The target is a DUF1659 domain-containing protein from Acetomicrobium, possibly just one domain of it.

Target sequence: MAVYQPIASRLTLRLQTGADEWGKPKLKSKSIAGVDVGADASDVLTVAQAIASLLPYGLVEAQKVDTDRIA

Starting nanobody, numbered sequentially along the chain: QVQLVESGGGLVQAGGSLRLSCTASGRTSDLVVMAWFRQAPGKERDRVSAIVTGNGYAWYHDSVKGRFTISRDNAKNTVYLQMNSLKPEDTAVYYCAATTLESLLRGGSYQYWGQGTQVTVSS

Predicted structure:
């Protein structure tokens, strides 16, 4: 019986760097490795907001990206 | 190297209000998050609210959303928790906590804690 086994997580910040000619946000991503695979979403969001507060860009969303082993 | 002192706890009737204060002293320039936690008897300590010092982003646990407001004094190093429409289930020891970015990234934990202040809401 195969299962997913969490092995790593990273935090990706989606940051607004401007807008296109139609007003749609232009985004870039910044990723931080080493997030606890079991981290609570509210804690991760707080980390994302703390990091974003040190950057000259607005935070559009935060993503937790997980990598699982299938064994 | 950072000390946190809470005040403002007490006994209040259900439906009433309290304002908690937490003043940070010492080496406070590296703090990026300040938060309030609470622990009721027989329960785990839970984060109630948090504020990011650099941009003012505020987070609230669902159980207090719309009733509690976290804020930071522009005179600095003090955060408040305005608690309105209090319920008996809000009864707990409330702790102020704060952390640096480095500590937060390394384990998501808060590095500094106050002594706690008791809030009791009678029905």
């Amino acid at each position: 019986m195969a299962v997913y086994q969490p092995i790593a997580s990273r935090l990706t910040l989606r940051l607004q760097t401007g807008a296109d000619e139609w007003g749609k946000p232009k985004l870039k991503s910044k990723s931080i490795a080493g997030v606890d695979v079991g981290a609570d979403a509210s804690d991760v969001l707080t980390v994302a907001q703390a990091i974003a507060s040190l950057l000259p860009y607005g935070l559009v969303e935060a993503q937790k990206v997980d990598t699982d082993r299938i064994a | 190297q950072v000390q946190l002192v809470e005040s403002g706890g007490g006994l209040v009737q259900a439906g009433g209000s309290l304002r908690l204060s937490c003043t940070a002293s010492g080496r406070t320039s590296d703090l990026v998050v300040m938060a309030w936690f609470r622990q009721a008897p027989g329960k785990e300590r839970d984060r109630v609210s948090a504020i990011v010092t650099g941009n003012g982003y505020a987070w609230y646990h669902d159980s207090v959303k719309g009733r509690f407001t976290i804020s930071r004094d522009n005179a600095k190093n003090t955060v408040y928790l305005q608690m309105n429409s209090l319920k008996p289930e809000d009864t707990a020891v409330y702790y102020c906590a704060a952390t640096t970015l480095e500590s937060l990234l390394r384990g998501g934990s808060y590095q500094y804690w106050g002594q706690g202040t008791q809030v009791t809401v009678s029905s």

Every structure and every effect on binding described here is predicted by computation, not measured.

Predicted binding by the Y57F, Q111E variant resembles that of the reference, which for now is the starting design. The binder's Y57, in CDR2, rests against the target's L45 and Q49, and phenylalanine keeps both contacts, so the hydroxyl seems dispensable. Position 111, in CDR3, makes no lasting contact as either glutamine or glutamate. Neither substitution is kept.

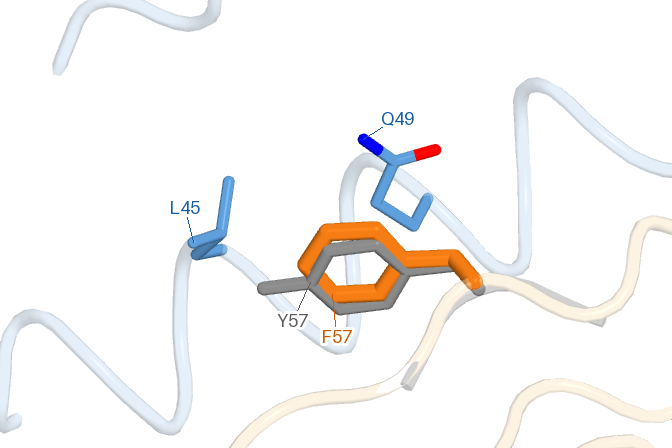
Y57F beside the target's L45 and Q49, with the old side chain gray, the new one orange and target residues blue. These views use one predicted model apiece and draw its polar contacts as dashes; a bond that most other predictions lack is treated as absent in the text.

When Y57R and L105Y are modeled, the complex is greatly destabilized. The binder can no longer be placed reliably, so only the old contacts can guide us. Arginine brings a charge next to the target's L45, while tyrosine replaces a CDR3 leucine that lies against the target's V47. Either could disturb a greasy contact.

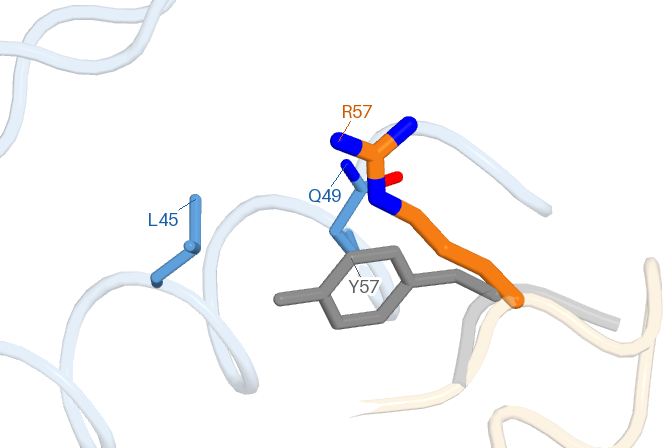
Y57R, overlaid on the reference pose, with the target's L45 and Q49.

The binder is altered by Y57H and W59T, and its predicted grip loosens sharply, leaving its position uncertain. In the reference, W59 of CDR2 covers the target's S42, so the two rings together lie along one helix. Smaller, more polar side chains may give up that coverage without offering a useful replacement.

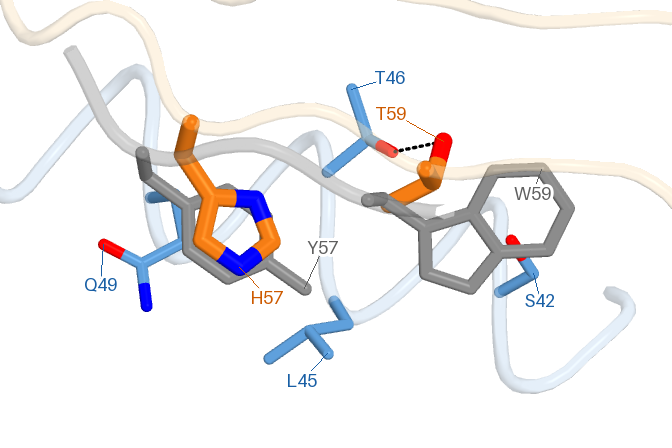
Y57H and W59T with the target's S42, L45, T46 and Q49.

Modeled binding by the N55R, Y57V variant trails far behind the reference, with no dependable pose. The binder's N55, also in CDR2, hydrogen-bonds to the target's Q49, including its backbone, and touches S53. Arginine is probably too long to reproduce that geometry, though the loss of the ring at 57 may also contribute.

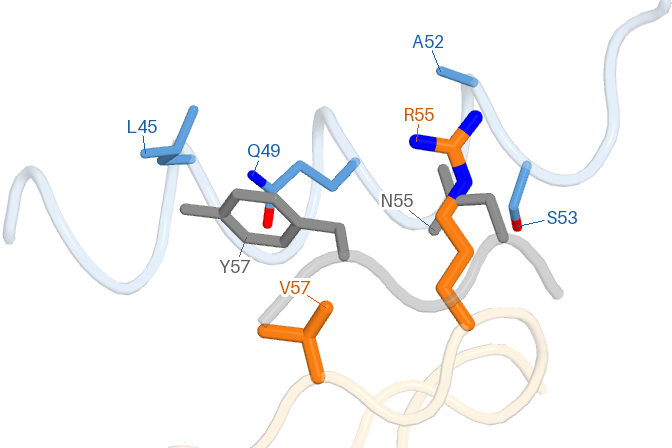
N55R and Y57V with the target's L45, Q49, A52 and S53.

With V33W and Y110Q, the modeled complex is strongly destabilized and its arrangement unclear. The binder's V33, in CDR1, sits against the target's T46, which Y110 of CDR3 only grazes. Crowding by tryptophan in a space occupied by valine is a plausible cause, but the two substitutions cannot be separated.

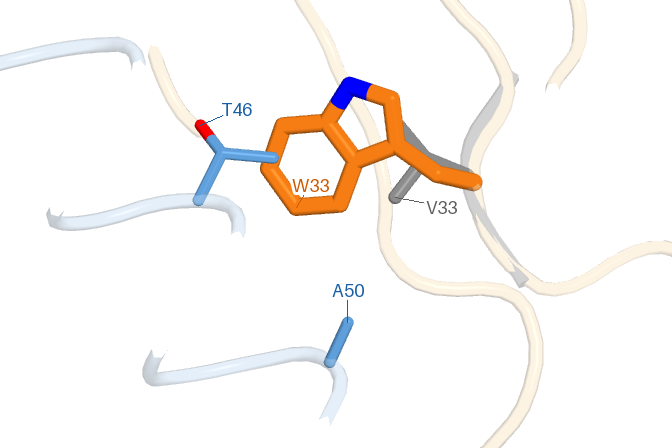
V33W, overlaid on the reference pose, with the target's T46 and A50.

W59V and Y110F together greatly loosen the predicted grip, and no clear binding mode emerges. Phenylalanine removes only a hydroxyl from a residue at the margin of the interface. Valine looks the likelier problem, since it can neither cover the target's S42 as tryptophan does nor hydrogen-bond through its side chain.

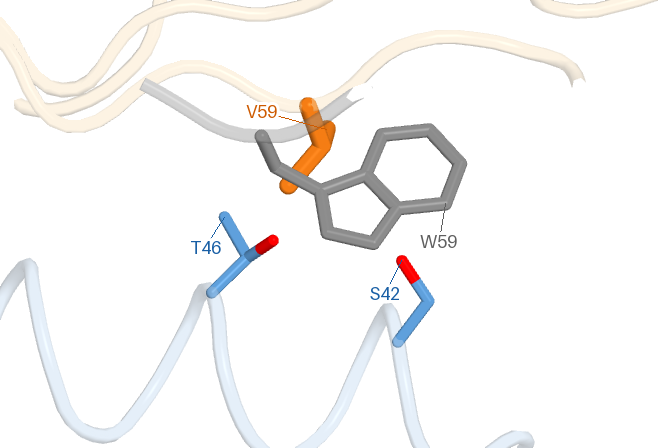
W59V with the target's S42 and T46.

The G54R, Y57I variant trails the reference in predicted binding, by a clear but smaller margin. The binder's G54 just brushes the target's S53. Arginine adds bulk there and may restrict the CDR2 turn, while isoleucine replaces a flat ring with a branched chain beside the target's L45. The pose is too uncertain to tell which matters.

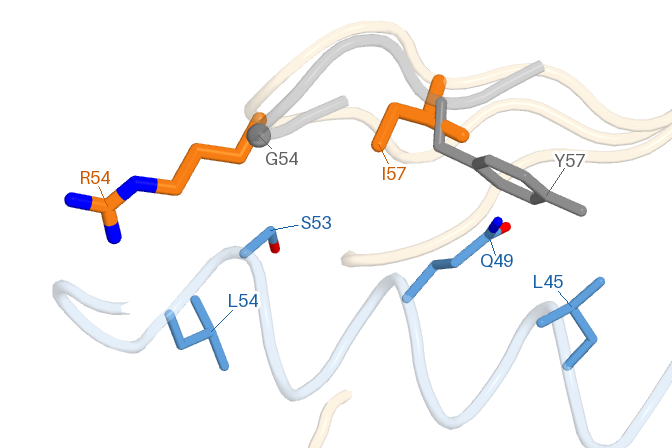
G54R and Y57I with the target's L45, Q49, S53 and L54.

Modeling Y57G with W59F destabilizes the complex severely, and the binder finds no definite seat. Glycine removes the side chain that meets the target's L45 and Q49, and phenylalanine shrinks the ring over S42. The pair presumably loses surface while adding no polar side chain to compensate.

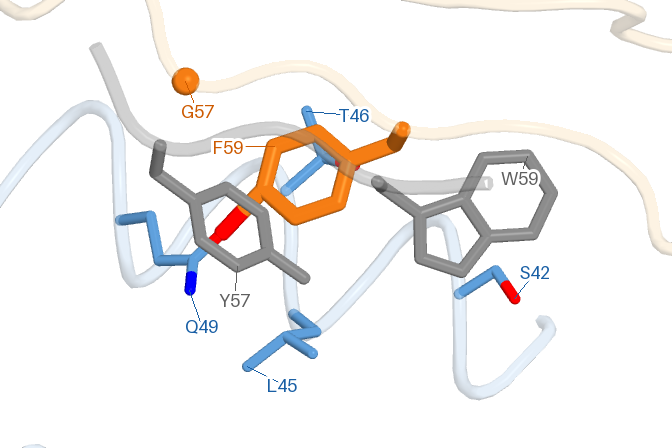
Y57G and W59F with the target's S42, L45, T46 and Q49.

The binder takes on V52F and Y110Q, and its computed grip becomes much weaker, with no trustworthy pose. Its V52, in CDR2, nestles against the target's Q49 and A50, where the helix probably leaves little room for a ring. Y110Q has not been tested alone, however, and could share the blame.

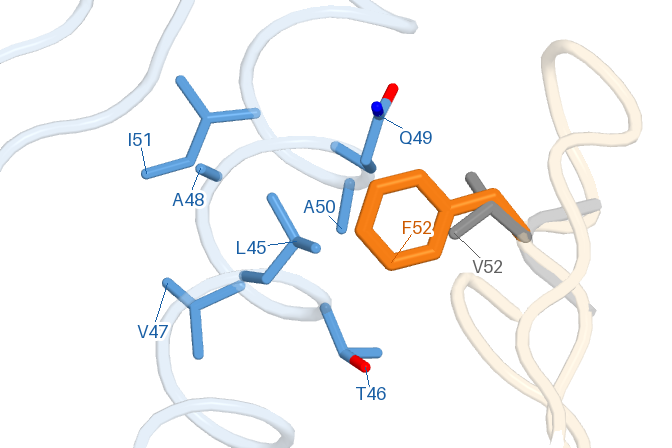
V52F, overlaid on the reference pose, with the target's L45 through I51.

Predicted binding by the G54N, L101T variant falls clearly short of the reference, and its placement is doubtful. The binder's L101, in CDR3, reaches the target's I51, a hydrophobic partner less suited to a short, polar threonine. Asparagine also takes away glycine's backbone freedom near the target's S53.

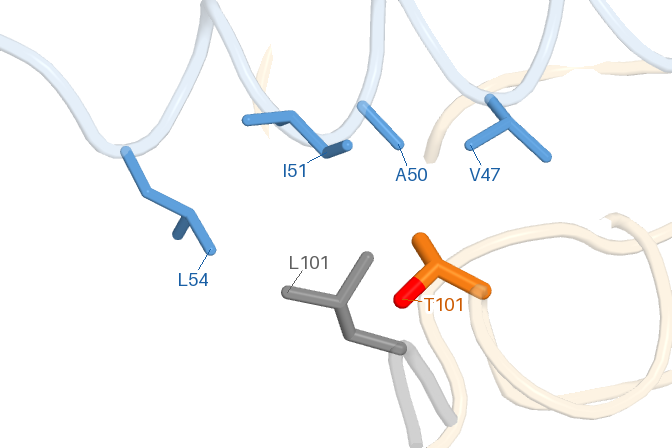
L101T with the target's V47, A50, I51 and L54.

When V52Y and L104D are modeled, the complex is far less stable and has no well-defined structure. Tyrosine again puts a ring where the binder's valine meets the target's Q49 and A50. In CDR3, aspartate replaces a leucine lying on the target's V47, and burying a charge there would likely be costly.

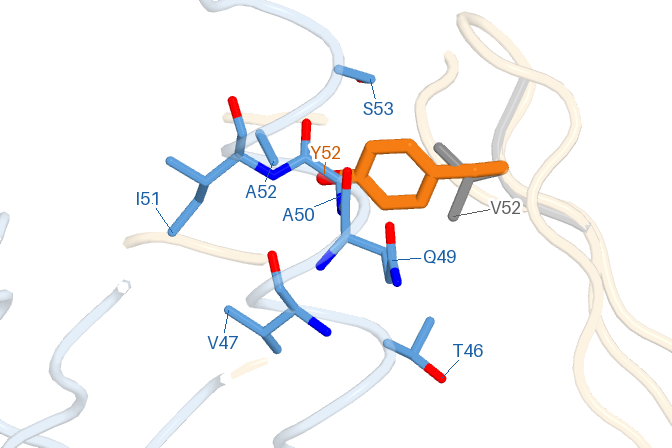
V52Y, overlaid on the reference pose, with the target's T46, V47 and Q49 through S53.

The binder is altered by L104I and Y110G, which loosen its predicted grip drastically and leave the pose unresolved. Isoleucine stays hydrophobic but branches closer to the backbone, so it may fit the target's V47 less well. The light contact of Y110 with the target's T46 explains little, though that ring could help support CDR3 itself.

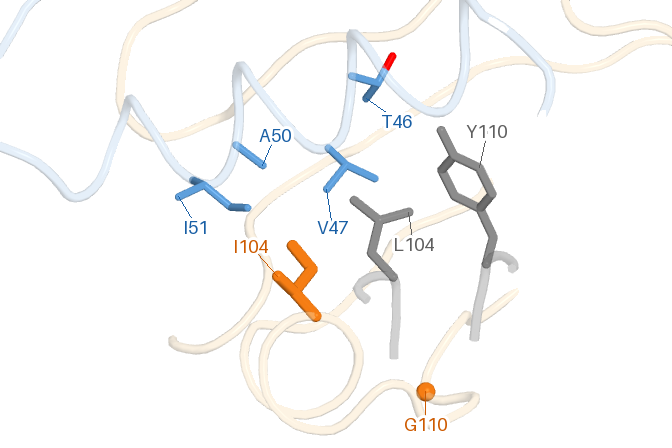
L104I and Y110G, overlaid on the reference pose, with the target's T46, V47, A50 and I51.

The Y57Q, L105H variant is expected to bind far more weakly than the reference, and it cannot be positioned with confidence. Both substitutions bring polar groups to hydrophobic partners, glutamine near the target's L45 and histidine near V47. Like the earlier tyrosine, histidine may be a poor match for the space that L105 fills.

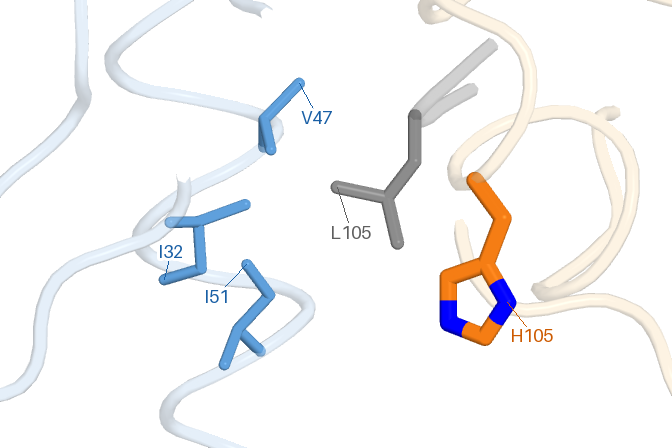
L105H, overlaid on the reference pose, with the target's I32, V47 and I51.

When V32P and S103P are modeled, the complex is greatly stabilized. The prolines' own contacts do not explain it. In CDR1, V32 lies against the target's A50 and proline merely skims it, while position 103 in CDR3 has no steady contact before or after.

The gains are nearby: the binder's L101 now meets the target's V47 and A50, and L104 reaches D43, although N55 gives up a hydrogen bond to Q49. Proline restricts the backbone, so one or both may hold the loops in a shape that presents these leucines better. This variant becomes the reference.

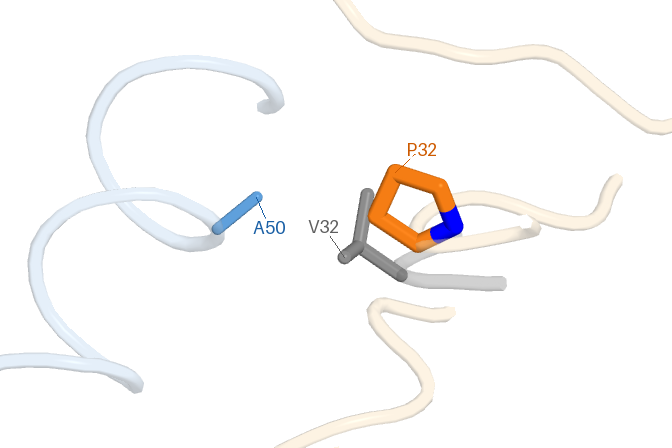
V32P with the target's A50.

The binder, now carrying both prolines, is altered by Y57S and W59N, and its predicted grip is clearly tightened. Serine retains the contact with the target's Q49 but lets go of L45. Asparagine leaves S42, takes over L45 and hydrogen-bonds to T46 and Q49. The binder's framework R47 also rearranges, losing hydrogen bonds to the target's T46 and the backbone of S42 while adding a salt bridge with D40 to the one with D43.

So neither ring is essential. The earlier replacements may have lacked this combination of small size and well-placed polar groups, although they also lacked the prolines. Both substitutions are carried into the new reference.

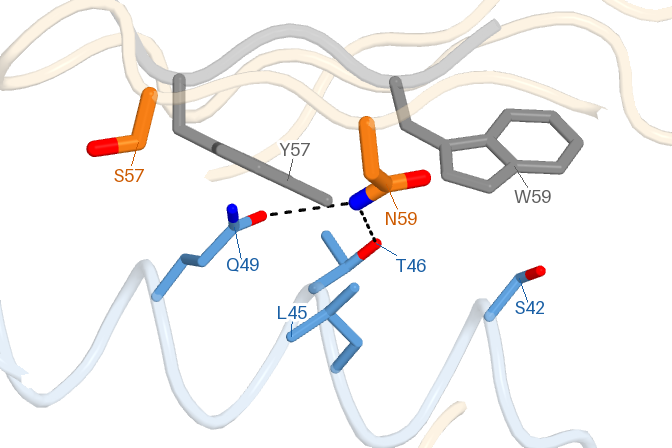
Y57S and W59N with the target's S42, L45, T46 and Q49.

Predicted binding by the N55Q, L105P variant lags far behind this reference, with no reliable pose. By now the binder's L105 both touches the target's V47 and forms a backbone-to-backbone hydrogen bond with D36. Proline has less reach and no amide hydrogen, so it could compromise both. Glutamine also lengthens the side chain resting on the target's S53.

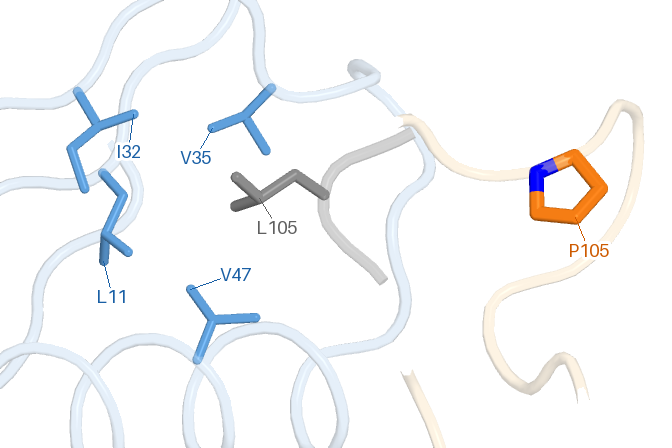
L105P, overlaid on the reference pose, with the target's L11, I32, V35 and V47.

Modeling L105H with G107R destabilizes the complex heavily and leaves the binder's placement uncertain. Histidine again replaces the leucine on the target's V47. The binder's G107 lightly touches the target's D36 and A39, and although arginine might in principle pair with that aspartate, there may be no room for it. The reference stands.

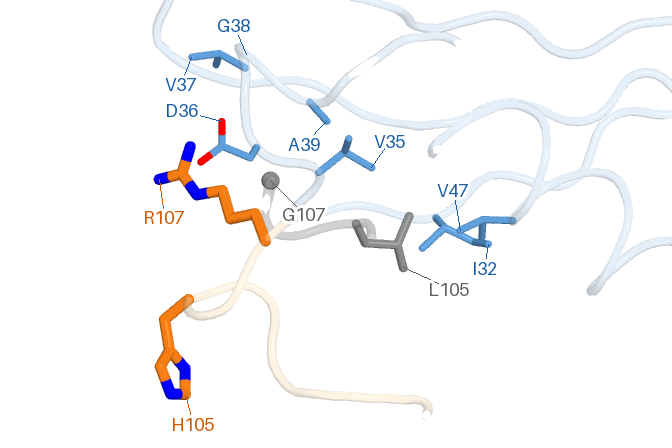
L105H and G107R, overlaid on the reference pose, with the target's I32, V35 through A39, and V47.

The best design carries V32P, Y57S, W59N and S103P. It has a confidently modeled interface and is predicted to bind far better than the starting nanobody.

Final sequence: QVQLVESGGGLVQAGGSLRLSCTASGRTSDLPVMAWFRQAPGKERDRVSAIVTGNGSANYHDSVKGRFTISRDNAKNTVYLQMNSLKPEDTAVYYCAATTLEPLLRGGSYQYWGQGTQVTVSS

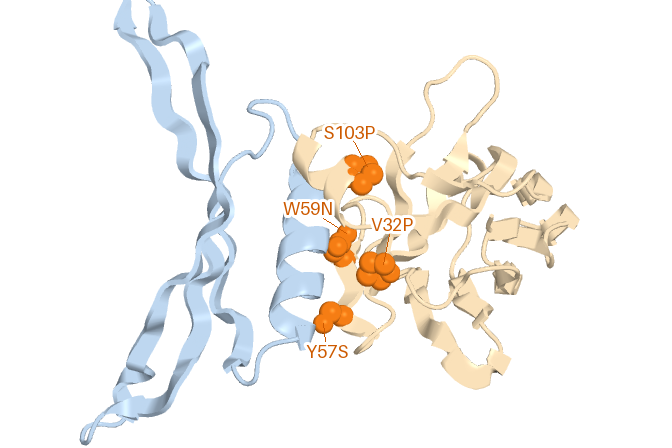
The final complex, with the target pale blue, the binder pale orange and the side chains that differ from the start shown as orange spheres.

The predictions favor a binder that lies along the target's helix from D43 to S53. The hydrophobic part of that surface, around V47, is best met by leucines at binder positions 101, 104 and 105, with the backbone of 105 bonding to the target's D36. Prolines at 32 and 103 are favored as a pair, probably for loop shape. Compact side chains at binder positions 33, 50 and 52 fit against the target's T46, Q49 and A50.

The polar part is best served by N59 hydrogen-bonding to the target's T46 and Q49, with serine at 57 and the backbone of the binder's A58 also engaging Q49. The binder's N55 rests on the target's S53, and its R47 supplies the positive charge for D40 and D43.

The predictions argue against rings at binder positions 33 and 52, replacing any of the three leucines, lengthening N55, adding side chains at G54 or G107, and losing the ring at 110. Because the substitutions all come in pairs, these cautions apply most firmly to the combinations tested.